Tuning an antibody Fv against a HicB-like antitoxin domain

The target, an Exiguobacterium protein with a HicB-like antitoxin domain: MQKFKYYAVITPDLEDGGFLVRFPDLENVYTEGETLLESVKHAEEVLESMLEVMIDYNDEFSPPSPVSEITIAEGESLVAVEVNVTPKGTTGDFRR

The starting Fv: VH: EVQLQESGPSLVKPSQTLSLTCSVTGDSIASGFWSWIRKFPGNKLEYMGYILKSGLTLYHPSLKSRISITRDTSKNQHYLQLSSVTTEDTATYYCANKAFNYWGEGTLVTVSA VL: DIVLTQSPATLSVTPGDSVSLSCRASQSVGSHLHWYQQKSHESPRLLIKYASKLESGIPSRFSGSGSGTDFTLSINSVETEDFGMYFCQQPNSAHVTFGGGTKLEIK

The two are predicted to dock like this:
């Protein structure tokens, strides 16, 4: 089990309502929610799932940037998202 | 090695629901992202959406009212349902993992009376 | 949505030629752009991630460049096995989108 902590940027969707979620350091990791709190929950779920995929396939991914390097626009929220990921090789051995 | 295989009917009538199954071997769908993509005649690709292990989905905005992606982790399968189809939904349907380095072979679905 | 515009739509070449395929994004995607090849009767195959990172197992004659809104896939000395469709994809937004494709065909 390995801990990962990345910043998510949550942007109100003024056109369609709700919120959009992106991770400045992680390609292709995004989601949405109807409320800010739901968006944070979805950010945790998508981050965990995407990291599992990248780790399982030995894909490279950026380390988290310090908060001072992350730029957000007016109206956006910056949220720290922490997840735990278990690499497949630590618990997936055969027992039969 | 991960393998994905789409299955379902190749012919669907207008106004019906298109239902497809993606069967995954070599990996568990209890982790990661699992996606559906379609390719129209004329080679245009459209990303339809994904489902996470938590059940969270994200759908293409144009499909939101008609699409459902679900899963059964005990069978290691995920499913696409697209309701109220028209001939414009004729396409080759693919499932893929989120990294898009593993795709199914694709299944052609024709919507015709 | 971020629109990806690929050009040319069709590129006719002789094996041994070197070619470049263009993908333009309607807004900046940084380096988050991927390239795929799809041959007849096959599923898409990932060639390049992050604009320029060659995927494992892909021949070195393929290369990618660009950032922001303008991206190029280059094939040095096209081989007969390279004919097919090429798509760009951007995942760096709320919604994944693909370009319209470039068909690489034998002259």

The site spanned a helical face from H42 to Y57, strand residues including L20, Y30 and E32, and loop residues including E27, N28, D59, E60 and K88. Here, antibody residues carry HC or LC for heavy or light chain, numbered sequentially along each, and unlabelled residues are the target's. All structures and binding outcomes came from computer prediction, with nothing measured. Each step was compared with the reference, the best design up to that point.

The first step, HC F33->H with LC A94->I, was predicted to destabilize the complex strongly. HC F33 had rested on V46, S49 and M50, and LC A94 on L20, but the variant had no reliable pose. A polar histidine may suit that largely greasy patch poorly, though the isoleucine could share the blame.

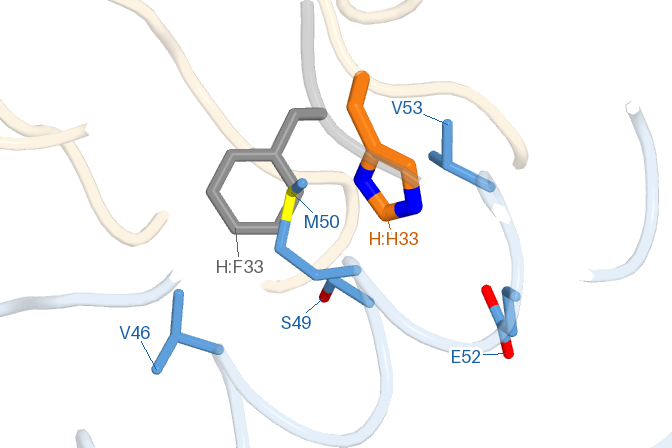
HC F33->H beside V46, S49 and M50, with the old side chain gray, the new one orange and target residues blue. Dashes in these pictures mark polar contacts in a single prediction; a bond that most other predictions lack is treated as absent in the text.

For HC S54->D with HC Y102->F, the predicted effect was strongly negative. The serine had hydrogen bonded to E45 and the tyrosine had lain against Y57. No dependable pose emerged, but repulsion between aspartate and E45 is a plausible cause.

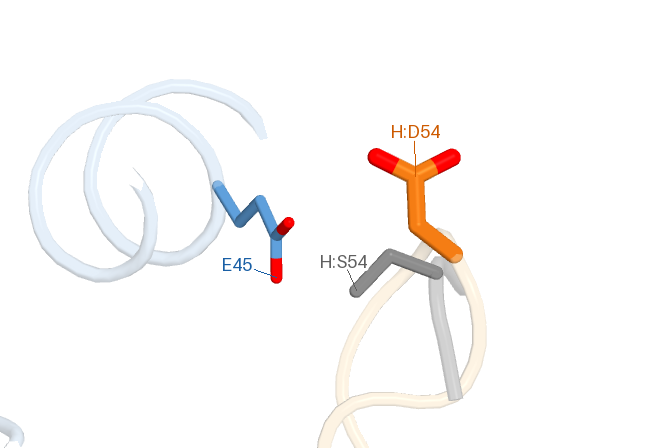
HC S54->D near E45, with the variant laid onto the reference pose.

HC K53->D and LC V96->S together were predicted to destabilize the complex. In CDR-H2, salt bridges to E48 and E52 gave way to a negative charge close to E52, while LC S96 lost the valine's hold on Y30. Either loss could have mattered.

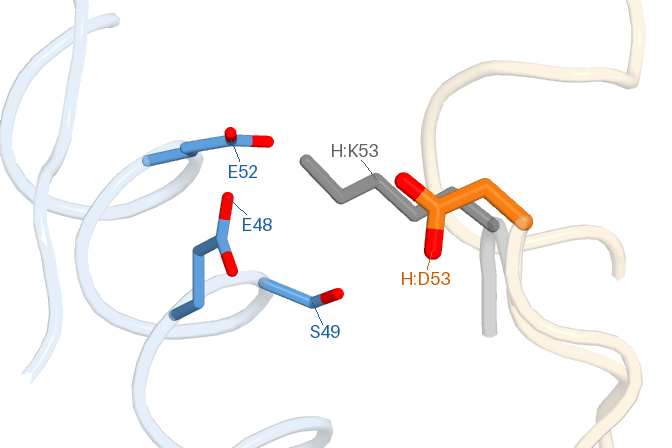
HC K53->D beside E48, S49 and E52.

LC P91->A left predicted stability about the same. Proline had sat against E27 and N28 from CDR-L3, whereas alanine only grazed them. The pose shifted, and new contacts with S49 and Y30 may have offset those lost.

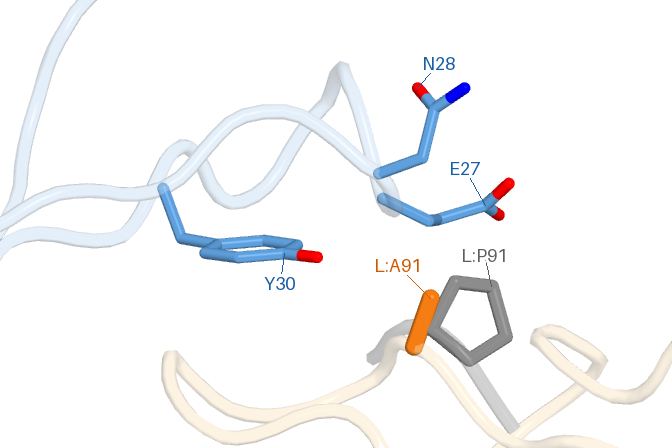
LC P91->A near E27, N28 and Y30.

Pairing HC D27->T with HC K53->N had a negative predicted effect. The aspartate had hydrogen bonded to Y57 and formed a salt bridge with K88, and the lysine had paired with E48 and E52. The pose was uncertain, but neutral side chains could not have kept those salt bridges.

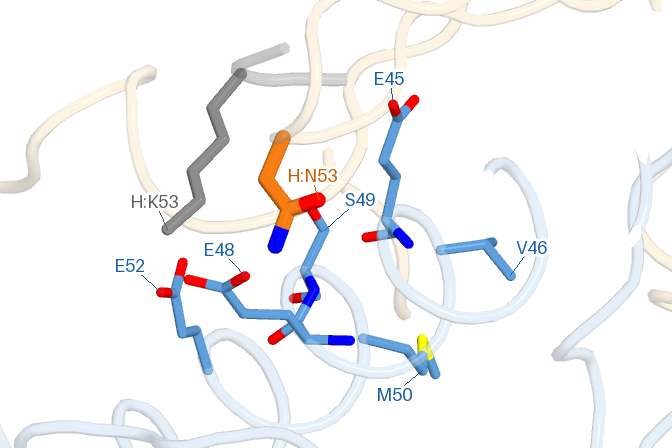
HC K53->N near E48 and E52, with the variant laid onto the reference pose.

The predicted effect of HC A99->S was neutral. This CDR-H3 alanine had only brushed V53, and serine leaned on Y57 instead, probably covering too little surface to matter.

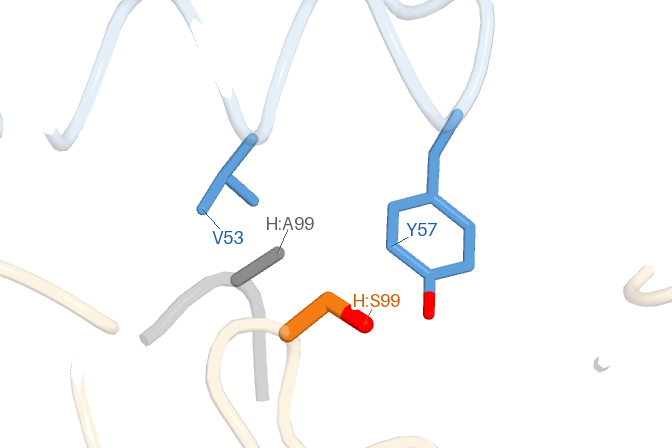
HC A99->S beside V53 and Y57.

HC S54->R with LC H32->Y was also neutral in the prediction. Arginine hydrogen bonded to E45 through backbone and added a salt bridge to E48, while tyrosine met E27 as histidine had. However, LC H34 and LC P91 lost their contacts with E27, perhaps cancelling any gain.

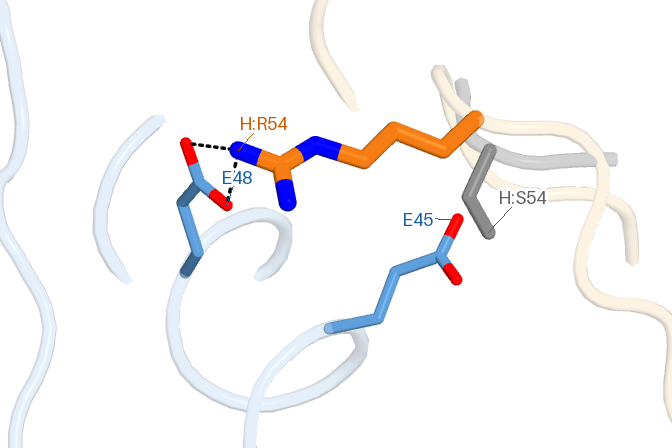
HC S54->R beside E45 and E48.

Next came HC L58->R and LC S93->A, predicted to destabilize the complex severely. The leucine had covered Y30 and E32, while the serine had scarcely reached Y30. Losing that nonpolar cover seems the likelier cause, but no trustworthy pose was available to check.

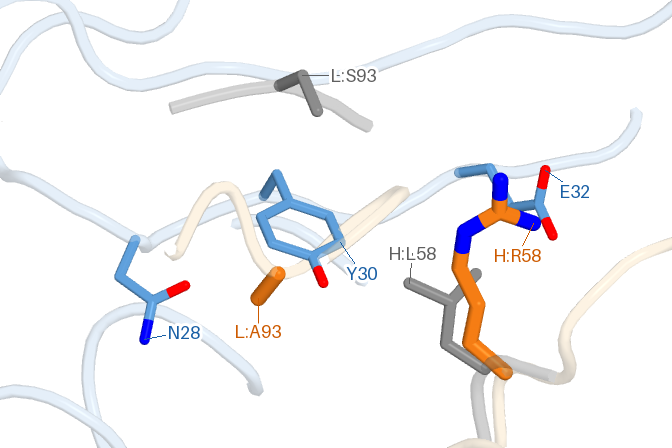
HC L58->R and LC S93->A near N28, Y30 and E32, with the variant laid onto the reference pose.

HC A99->L with LC A94->M was predicted to stabilize the complex, and the pair became the reference. Leucine reached M50, V53 and Y57, where alanine had made only glancing contact with V53. Methionine kept L20 and added Y30. Both plausibly buried more hydrophobic surface, although their contributions could not be separated.

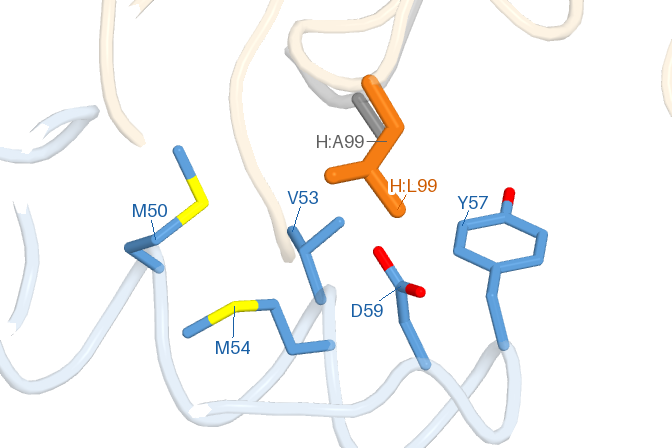
HC A99->L among M50, V53, M54 and Y57.

On that reference, HC Y50->M had a strongly negative predicted effect. The tyrosine had pressed against Y30 and hydrogen bonded to its backbone. Methionine has neither ring nor hydroxyl, and the variant found no convincing pose, suggesting that this tyrosine was an anchor.

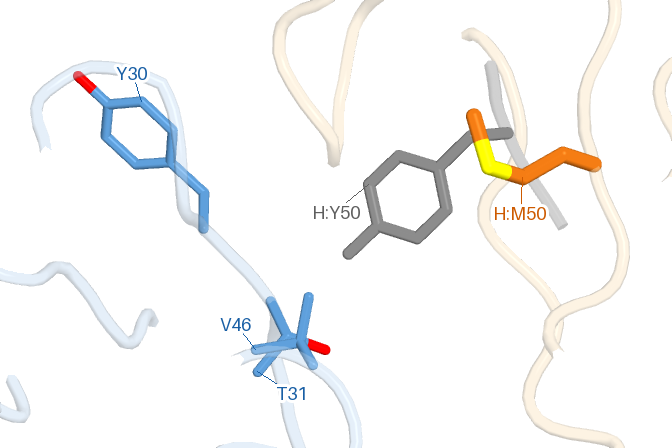
HC Y50->M near Y30, T31 and V46.

HC N97->Y was predicted to destabilize the complex. Old and new side chains both just skimmed Y57. Nearby, HC K98 moved from M50 to Y57, and hydrogen bonds from HC D27 to Y57 and HC S31 to K88 disappeared. The bulky ring may have disturbed its neighbours.

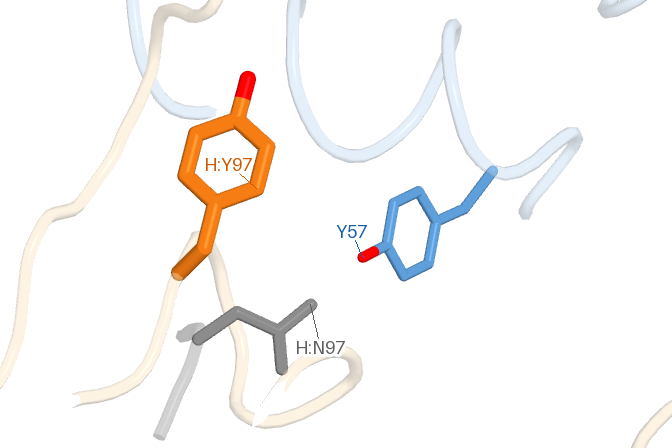
HC N97->Y near Y57.

With HC L52->K, the predicted effect was negative. Leucine had nestled against E45, V46 and S49, but the antibody now adopted a different pose, with the lysine only faintly touching E27. Despite the acids nearby, this spot seemed to favor a nonpolar side chain.

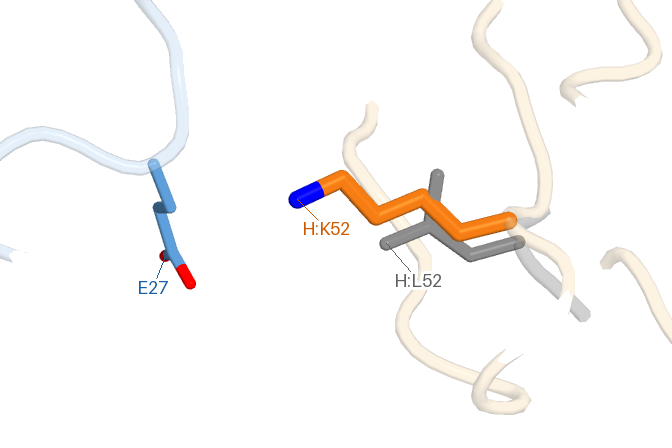
HC L52->K near E27, with the old binder laid onto the new pose.

At the same position, HC L52->I was predicted to stabilize the complex and was carried forward. Isoleucine met the same E45, V46 and S49, while HC K53 lost its packing against E52. The contacts did not explain the gain, though the branched shape may have fitted better.

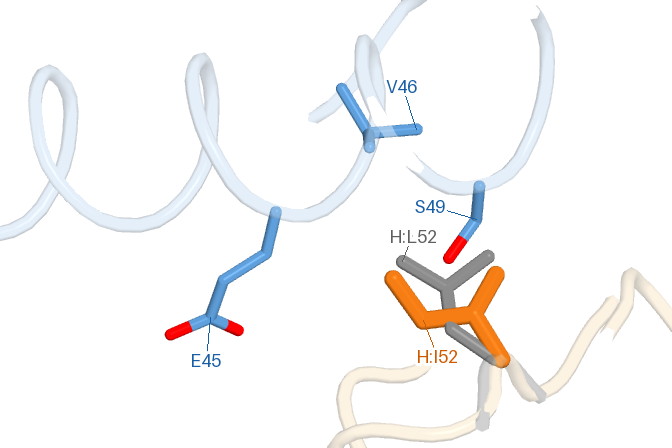
HC L52->I against E45, V46 and S49.

The predicted effect of HC A30->Y with HC K98->N was positive, making this the new reference. The CDR-H1 tyrosine lightly touched K88, where alanine had made no lasting contact, and asparagine lay against M50 as lysine had. LC Y50 and LC P91 gained packing on E27, although the salt bridge from HC D27 to K88 was lost. Removing a charge beside M50 may have helped, but neither replacement was tested alone.

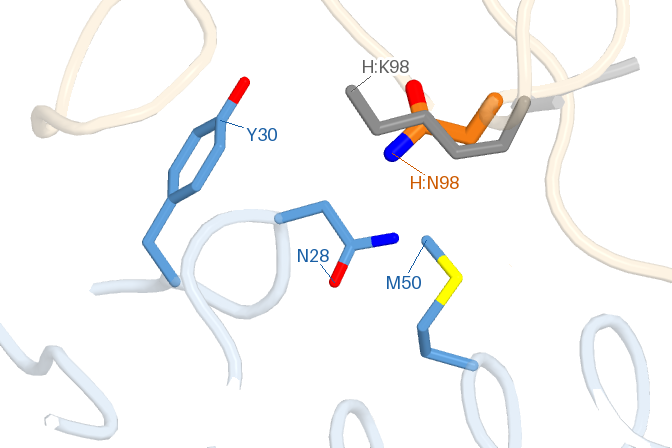
HC K98->N near N28, Y30 and M50.

HC L58->S with LC M94->A was predicted to destabilize the complex, and the reference stood. Leucine had covered Y30, T31 and E32, while serine only hydrogen bonded to E32. Alanine gave up methionine's packing on L20, Y30 and T31. New hydrogen bonds, including one from HC Y47 to Y30, apparently could not make up for the lost cover.

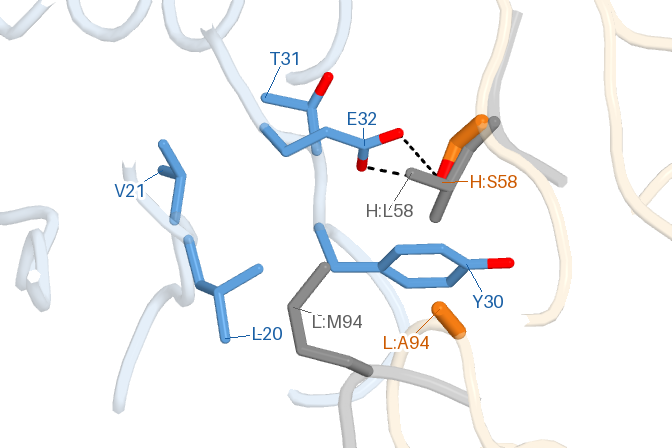
HC L58->S and LC M94->A near L20, Y30, T31 and E32.

For HC N97->I with HC Y102->V, the predicted effect was negative. Neither new residue held steady contact with the target, whereas asparagine had grazed Y57 and tyrosine had rested on it. HC L99 also left Y57. Although HC N98 moved in, that ring was probably less well enclosed.

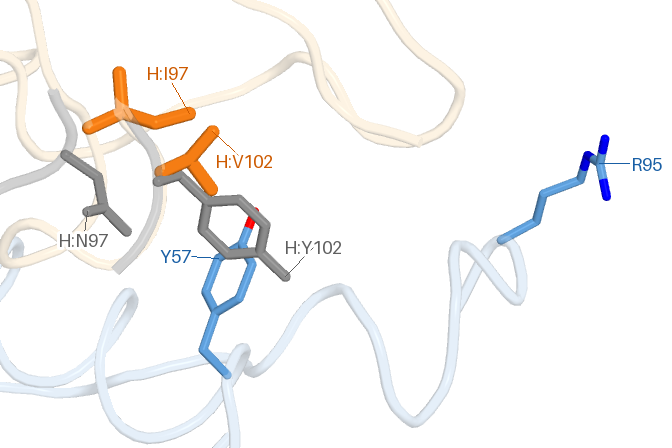
HC Y102->V and HC N97->I near Y57 and R95.

LC P91->L was predicted to stabilize the complex and was kept. In the reference, proline had contacted only E27. Leucine packed against both E27 and N28 and formed a backbone-to-backbone hydrogen bond with N28. Alanine also has the amide hydrogen that proline lacks, yet had been neutral in an earlier design, so leucine's bulk probably mattered too.

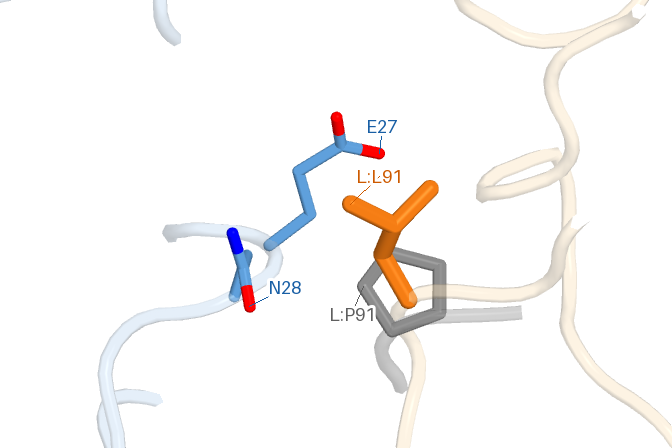
LC P91->L beside E27 and N28.

That design was the best overall, with a confidently modelled interface and a strongly positive predicted effect relative to the start. It carried HC A30->Y, HC L52->I, HC K98->N, HC A99->L, LC P91->L and LC A94->M.

The final Fv: VH: EVQLQESGPSLVKPSQTLSLTCSVTGDSIYSGFWSWIRKFPGNKLEYMGYIIKSGLTLYHPSLKSRISITRDTSKNQHYLQLSSVTTEDTATYYCANNLFNYWGEGTLVTVSA VL: DIVLTQSPATLSVTPGDSVSLSCRASQSVGSHLHWYQQKSHESPRLLIKYASKLESGIPSRFSGSGSGTDFTLSINSVETEDFGMYFCQQLNSMHVTFGGGTKLEIK

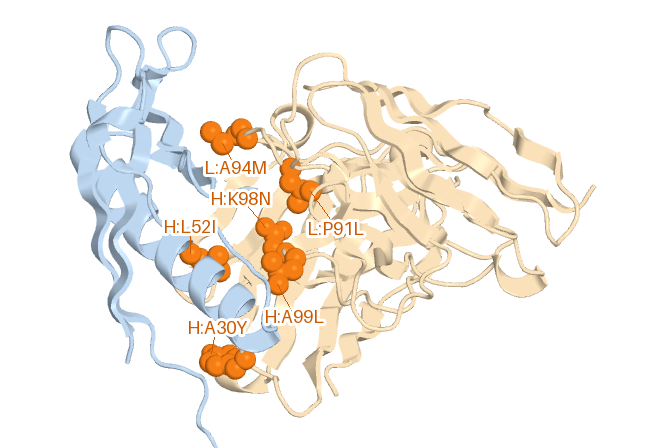
The final complex, with the target pale blue, the antibody pale orange and side chains that differ from the start as orange spheres.

For this target, the predictions favored nonpolar cover on the helix: HC F33 over V46 and M50, isoleucine at HC 52 against E45 and S49, and leucine at HC 99 with HC Y102 around Y57. On the strands and neighbouring loop, they favored HC Y50 bonded to the backbone of Y30, HC L58 and LC M94 covering its surroundings, and leucine at LC 91 against E27 and N28. Around these, the favored designs kept HC K53 facing E48 and E52, and a hydrogen bond from HC 54 to E45.

The clearest things to avoid, each predicted to destabilize the complex on its own, were methionine at HC 50, lysine at HC 52 and tyrosine at HC 97. Paired replacements also argued, less directly, against acids at HC 53 or HC 54 and against polar or smaller side chains over the hydrophobic patches.